Side-chain swaps in a nanobody designed against an Apidae ejaculatory bulb-specific protein 3-like

Target sequence: MRYSCIALITLSLLAWVYGEELYSDKYDYIDADDILSNDRLREQYYKCFMDTGPCVTPDSKFMREHILEAIATKCKKCTEKQKTSLNKVADYYAANDPEKWEALIQKVVMDFKDMAGSSDA

Starting nanobody (VHH) sequence: EVQLQASGGGLVQPGGSLRLSCAASGIDADFIIMSWYRQAPGKQREVVATIGSSGSTKYQDSVEGRFTISRDMAKNTVYLQMNSLKPEDTAVYFCNALDLLPGLQHYWGQGTQVTVSS

A model of the two together, with the target as the first chain:
């Protein structure tokens, strides 16, 4: 009698753990290398993510909506293409402009902390 | 716990070759920059070669063309093939992992001695 209830509870918990959805793949056709190789376009996307300039394309708006969570979770909900793209972006800034990467990461950490702790007394 | 295990150092003659390995555990291979640093006696530690998760590489000028960094993402292991070794390459070599997400955290391995002498 006790054993049947325990088995049912553990199966239900496992089902909940495996149910998480990935981000939409709607913009996965975009090649990160095309953005990174274009100085003006790269800077425009960077300003969009930093909230220091507008997100002018539908894909940049989509990316801005998810970038905080993607960075904070190490891309847990990313498609494989999105993970590859974020790796390319991270590698680019680490190699070519680490100060801008540090600024972006600091912003993401600060914004994520503000969301989680905004109700603190 | 993140651990980096470096190996492959030794004594070689000028013009010889060595291959260093560094196996990482406790950390994902994604969003990690792997680097080899070296420190000669009385000198500051300096970056020798760097490889990102996308495969992009960068080398110190003095080793470019002689050293090749490579990475096995499935094994989470980075290698440094060192060819045409010179006495000035003598140093303790350290592997480093830079976690790009979140917060730019560095992790260091134990050093492995490379000695180039006749």
């Amino acid at each position: 009698m006790r054993y049947s209830c325990i088995a049912l509870i553990t199966l239900s918990l496992l089902a909940w753990v495996y149910g998480e959805e990935l981000y939409s793949d709607k913009y996965d056709y975009i090649d990160a290398d095309d953005i990174l190789s274009n100085d003006r376009l790269r800077e425009q996307y960077y300003k969009c993510f930093m909230d220091t300039g507008p997100c002018v394309t539908p894909d940049s708006k989509f990316m801005r909506e998810h970038i905080l969570e993607a960075i904070a979770t190490k891309c847990k909900k990313c498609t494989e293409k999105q993970k590859t793209s974020l790796n390319k972006v991270a590698d680019y800034y680490a190699a070519n402009d680490p100060e801008k990467w540090e600024a972006l990461i600091q912003k993401v950490v600060m914004d994520f902390k503000d969301m989680a702790g905004s109700s603190d007394a | 716990e993140v651990q980096l295990q470096a190996s492959g150092g030794g004594l070689v003659q000028p013009g010889g070759s060595l291959r260093l390995s560094c196996a990482a555990s406790g950390i994902d291979a994604d969003f990690i920059i792997m680097s080899w640093y070296r420190q000669a006696p009385g000198k500051q530690r300096e970056v020798v070669a760097t490889i990102g998760s996308s495969g992009s590489t960068k080398y110190q000028d003095s080793v470019e063309g002689r050293f090749t960094i490579s990475r096995d993402m499935a094994k989470n292991t980075v290698y440094l093939q060192m060819n045409s070794l010179k006495p000035e390459d003598t140093a303790v070599y350290f592997c480093n992992a830079l976690d790009l997400l979140p917060g730019l955290q560095h992790y260091w391995g134990q050093g492995t001695q490379v000695t180039v002498s006749s």

The site on the target, ejaculatory bulb-specific protein 3-like from Apidae, lay between I71 and I105 and was helical apart from loop residues K74 and C75. In the starting complex, the binder's CDR1 lay mainly against target C75, K83, L86 and N87, its CDR2 against N87, K88 and D91, and its CDR3 against I71, K74, A90, A94, W101 and E102. Residues were numbered sequentially along each chain, without an antibody numbering scheme. All structures and changes in binding described here were computed, and none was measured.

The first candidate carried D99G+L101M in CDR3, and there was reason to expect that it made binding weaker. Binder D99 had formed a salt bridge with target K74, while binder L101 had rested against I71, K74 and W101 and hydrogen-bonded to K74 through backbone. Glycine removed the charge, and methionine replaced a branched side chain with a more flexible one. Either could have been costly, but the variant could not be placed reliably and the swaps were not tested separately.

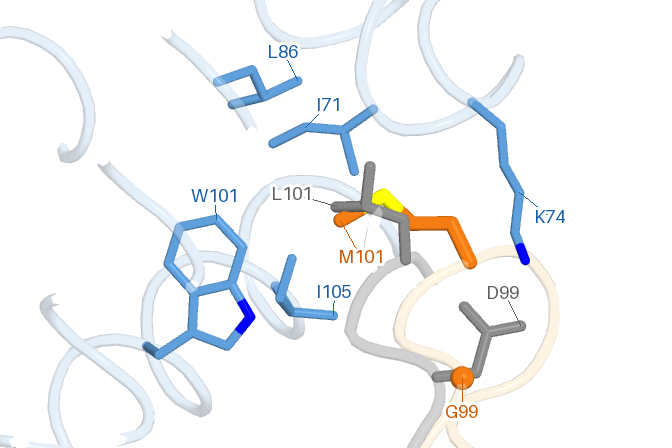
D99G+L101M laid onto the earlier design's pose near target I71, K74 and W101, with old side chains gray, new ones orange and target residues blue. Only one of the repeated predictions is pictured each time, with dashes for its possible hydrogen bonds; some don't hold up in repeat predictions, and the text doesn't count them.

For D30E in CDR1, our calculations indicated that the swap disfavored complex formation. Binder D30 had lain against target K83 and hydrogen-bonded to N87. Glutamate kept the negative charge and added only a methylene group. No dependable model of this complex emerged, so the contacts left the loss unexplained.

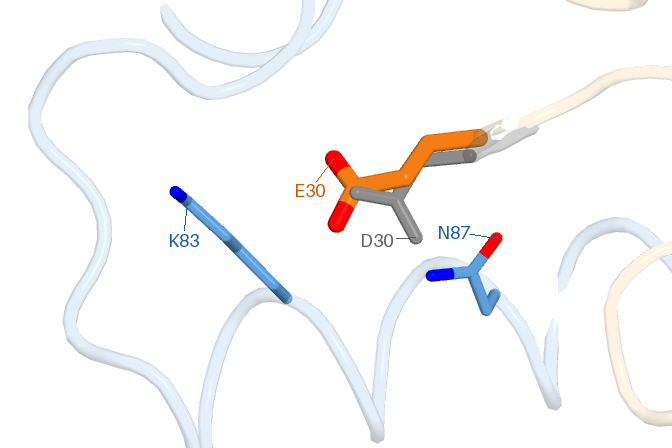
D30E beside target K83 and N87.

The predicted effect of F31N, also in CDR1, was to reduce binding greatly. The ring of binder F31 had sat among target C75, K83, L86 and N87, with a backbone hydrogen bond to N87. The variant's placement was uncertain, but a small polar amide was probably a poor substitute for a broad nonpolar ring against cysteine, leucine and the aliphatic stem of a lysine.

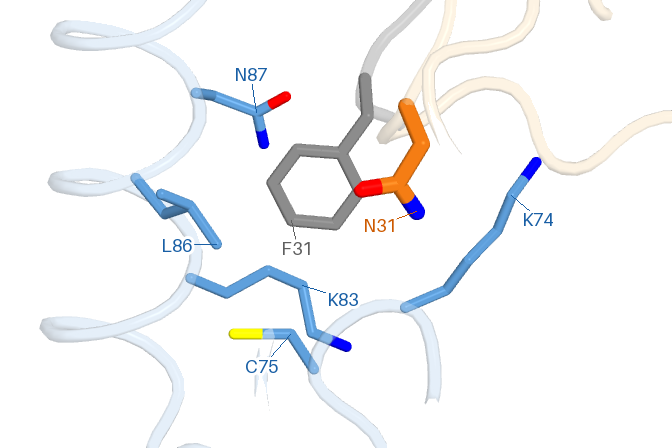
F31N laid onto the earlier design's pose, with target K74, C75, K83, L86 and N87.

After S53N+S56G in CDR2, the binder was expected to bind more loosely. Binder S53 had contacted target N87 and made a backbone hydrogen bond to D91, which binder S56 only grazed. Asparagine may have been too bulky at position 53, or glycine may have made the loop too flexible. With the swaps paired and no trustworthy structure, these readings could not be distinguished.

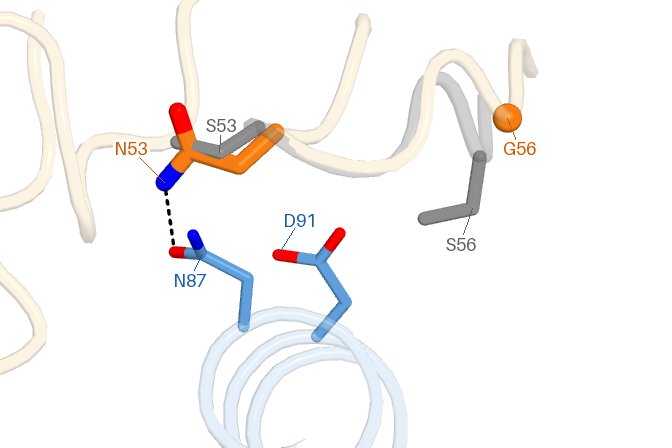
S53N+S56G beside target N87 and D91.

The modelled interaction of the F31L+G55S candidate lost much of its strength against the working design, which was still the starting sequence. Leucine kept binder position 31 nonpolar but removed the ring that had met target C75, K83, L86 and N87. Serine added a side chain at binder G55, a CDR2 residue in marginal contact with target D91. The new contacts could not be assigned, and this candidate alone did not show which swap mattered.

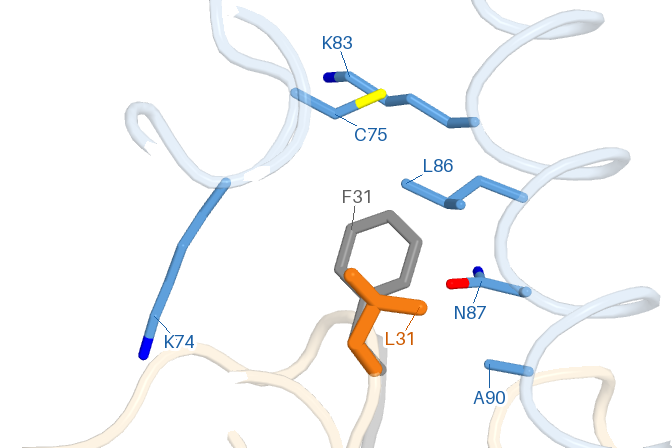
The F31L swap of this pair among target K74, C75, K83, L86, N87 and A90.

With F31L alone, there was reason to expect weaker binding. Although no reliable pose was obtained, the result suggested that nonpolar character was not enough at binder position 31, and that the size or flat face of phenylalanine suited the surface around target C75 and N87. The loss was smaller than with F31L+G55S, implying that G55S carried a cost of its own, at least alongside leucine.

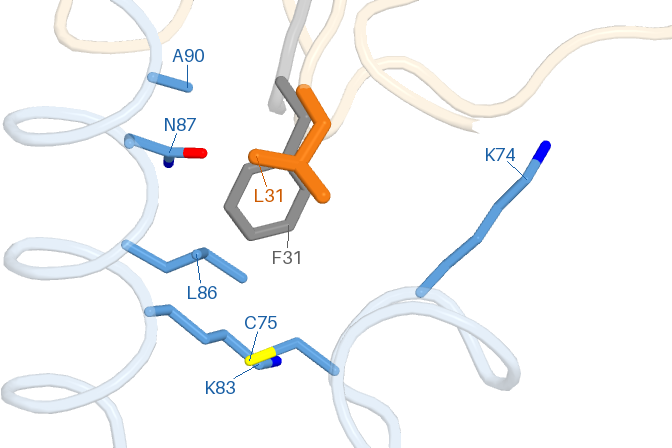
F31L among target K74, C75, K83, L86, N87 and A90.

For D30H+P102L, the calculations indicated that complex formation was strongly disfavored. Histidine removed the binder's negative charge next to target K83 and N87. In CDR3, leucine replaced binder P102, which had leaned on target K74, with a larger residue that constrained the backbone less. Either change was a plausible cause, but the bound arrangement remained unresolved.

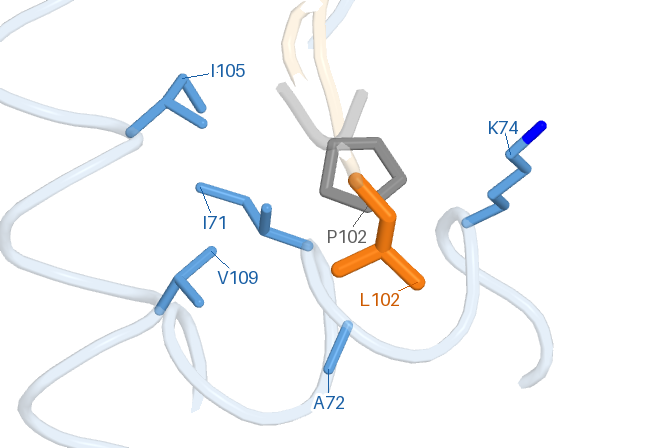
The P102L swap of this pair with target I71, A72, K74, I105 and V109.

What S53A+L100T did to predicted binding was improve it, and this candidate became the working design. Binder A53 kept the contact with target N87 and the backbone hydrogen bond to D91, so the serine hydroxyl appeared dispensable. In CDR3, binder T100 still met target A90 and kept the backbone hydrogen bond to W101, but gave up leucine's packing against A94 and W101. Elsewhere, binder L104 gained contact with target P98, while binder I33 lost contact with target A94. The smaller side chains may have let the loops settle differently, although neither swap could be credited alone.

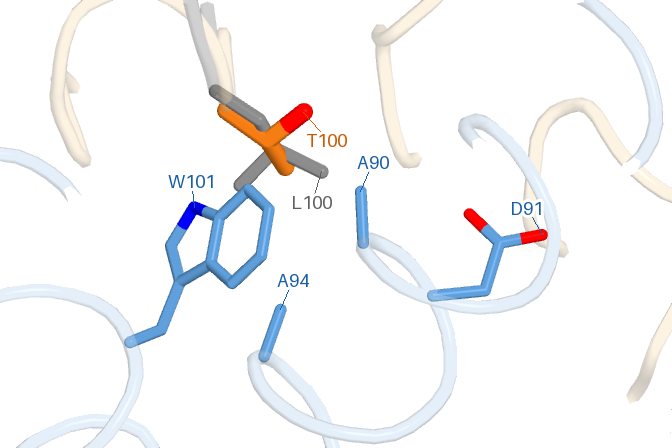
The L100T swap of this pair with target A90, D91, A94 and W101.

After D30E was made again, now on the S53A+L100T background, the binder was predicted to bind more tightly, and the swap was carried forward. In this background binder D30 had formed a salt bridge with target K83 and a hydrogen bond to N87. E30 kept the salt bridge and bonded to N87 through backbone instead. It also came near the like charge of target E80, and binder F31 lost both its contact with target L86 and its backbone hydrogen bond to N87. These changes did not readily explain a gain. The opposite outcomes of the same swap suggested that its value depended on the rest of the interface.

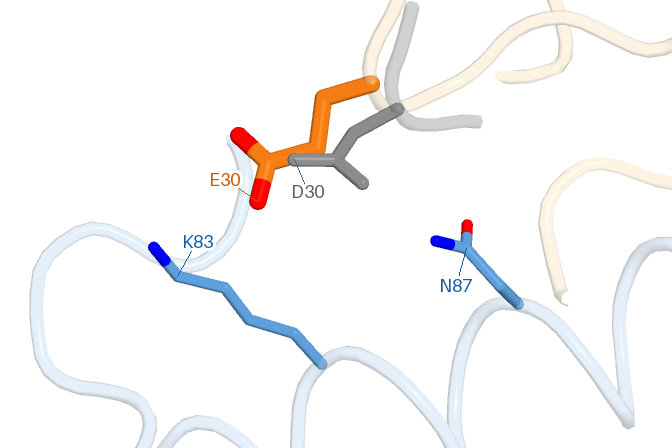
D30E with target K83 and N87.

With P102S in CDR3, the computed interaction gained strength over the working design, and this swap was also kept. Binder P102 by then only brushed target I105, and serine did the same, so direct contacts offered no explanation. Release of the proline's backbone constraint may have helped neighboring residues fit.

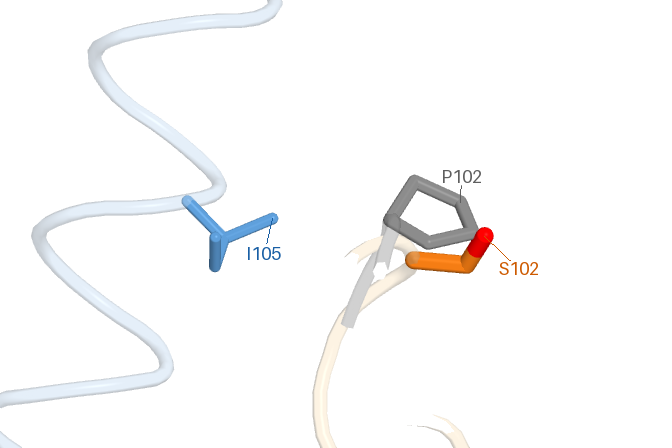
P102S beside target I105.

The next candidate carried G52L in CDR2, and there was reason to expect that it weakened binding. Binder G52 had scarcely reached target D91, whereas leucine pressed against it. The added contact put a nonpolar group against a carboxylate, and it probably crowded a residue already engaged by binder A53 and S54.

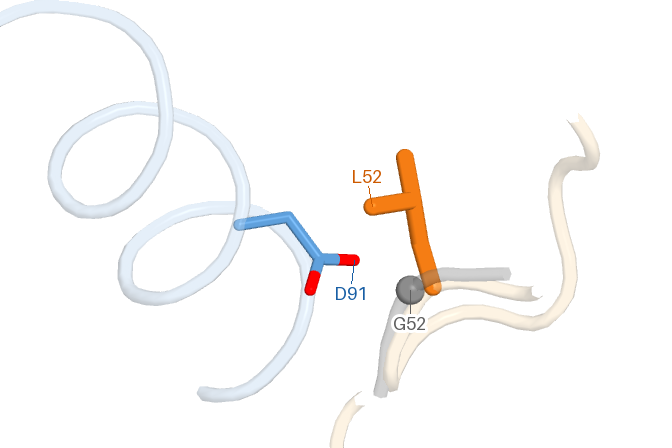
G52L beside target D91.

For G52N, our calculations indicated that the swap strongly disfavored complex formation. Binder N52 lay against target D91 and hydrogen-bonded to it, and binder F31 regained contact with target L86. However, binder A53 lost its backbone hydrogen bond to D91, and both A53 and S54 lost their packing against target N87. Together with G52L, this suggested that a side chain of this size, polar or not, interfered with the close approach of CDR2 to the helix.

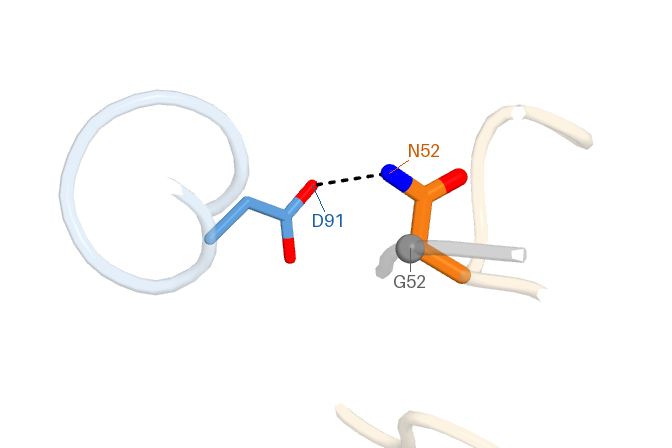
G52N beside target D91.

The predicted effect of S54K was to reduce binding sharply. Binder S54 had nestled against target N87 and K88 and held D91 through both side-chain and backbone hydrogen bonds. Lysine could in principle have paired with D91, but no convincing pose was found. Its long chain probably could not reproduce the short reach of the hydroxyl, and its charge may have been unwelcome beside target K88.

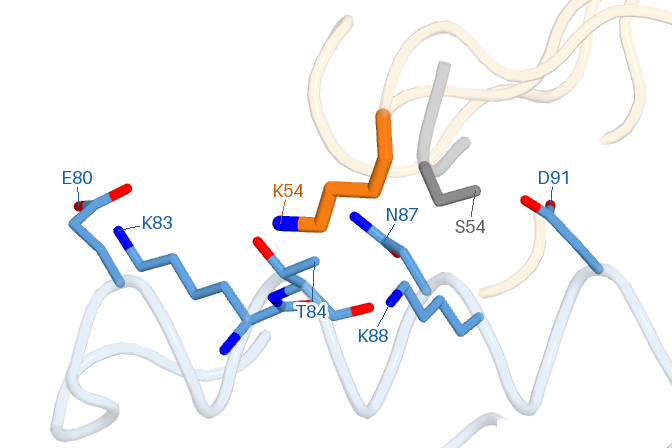
S54K laid onto the earlier design's pose, with target E80, K83, T84, N87, K88 and D91.

After S54N, the binder was expected to bind far more loosely. Asparagine was neutral and capable of hydrogen bonding, so charge repulsion could not account for the sensitivity of this position. The variant's contacts were uncertain, but the outcome pointed to a need for the small size and particular geometry of serine next to target D91.

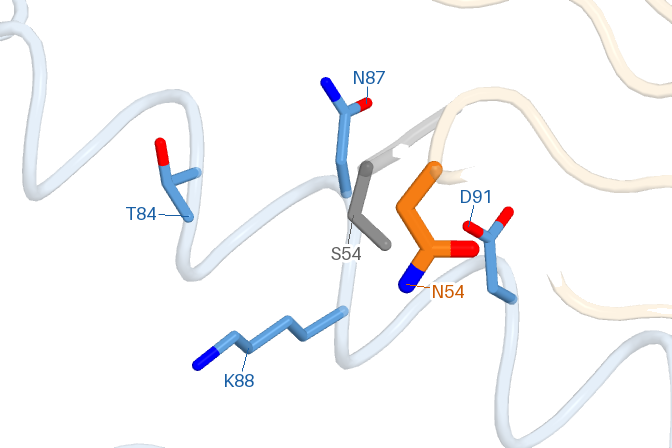
S54N with target T84, N87, K88 and D91.

The modelled interaction of the S54Q+L104N candidate lost a great deal of strength against the working design. Binder Q54 still touched target N87 and K88 but no longer hydrogen-bonded to D91. In CDR3, binder L104 had covered target A94, P98, W101 and E102, and asparagine exchanged that largely nonpolar packing for a hydrogen bond to the P98 backbone. Binder E30 was no longer close to target E80, but any relief was evidently outweighed. Both swaps removed plausible sources of affinity in the model, and their shares were not separated.

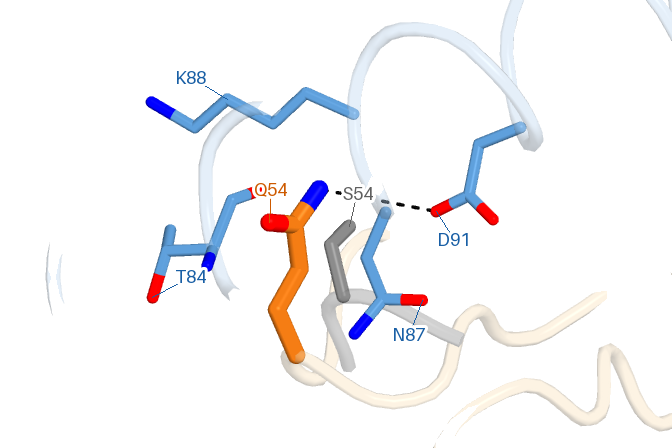
The S54Q swap of this pair with target T84, N87, K88 and D91.

For S54E, there was reason to expect weaker binding. Binder E54 lay against target T84, N87 and K88, gained a hydrogen bond to N87 and kept the backbone bond to D91, but the side-chain bond to D91 was gone. The retained and added contacts may explain why the loss was milder than in the other candidates altered here. They apparently did not make up for replacing the hydroxyl with an acid near target D91.

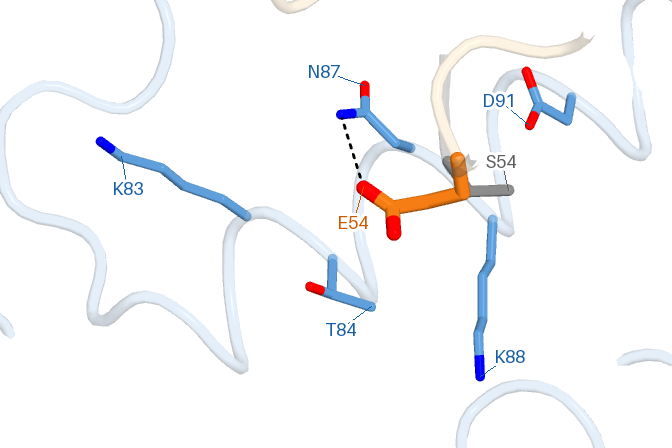
S54E with target K83, T84, N87, K88 and D91.

The best design overall carried D30E+S53A+L100T+P102S. It was predicted to bind far better than the starting nanobody, and its interface was modelled with confidence.

Final nanobody sequence: EVQLQASGGGLVQPGGSLRLSCAASGIDAEFIIMSWYRQAPGKQREVVATIGASGSTKYQDSVEGRFTISRDMAKNTVYLQMNSLKPEDTAVYFCNALDTLSGLQHYWGQGTQVTVSS

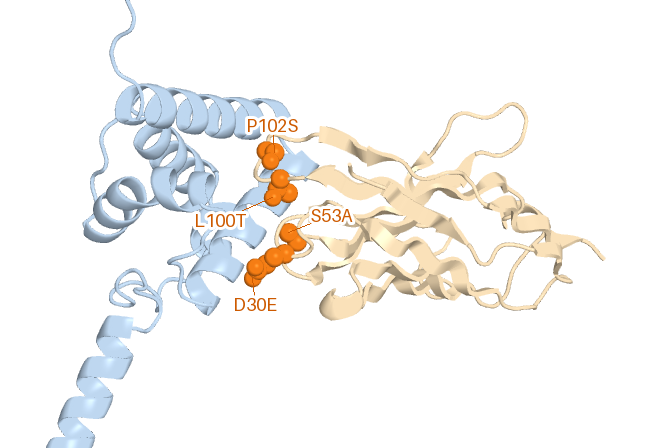
The whole final complex, with the target pale blue, the binder pale orange and the side chains that differ from the start as orange spheres.

Overall, the predictions favored a compact CDR2 against target N87, K88 and D91, with glycine at binder position 52, a small residue at 53 and serine at 54 to hydrogen-bond with D91. In CDR1 they favored phenylalanine at 31 against target K74, C75 and N87, and an acid at 30 paired with target K83, with glutamate preferred only once S53A+L100T was present. In CDR3 the favored design set T100 against target A90 with a backbone hydrogen bond to W101, L101 against target K74 and L86, and L104 across target A94, P98, W101 and E102, although none of these binder positions was varied alone. Serine was preferred to proline at 102. The predictions argued against removing the ring at 31 or enlarging positions 52 and 54, even where the larger side chain offered a new hydrogen bond.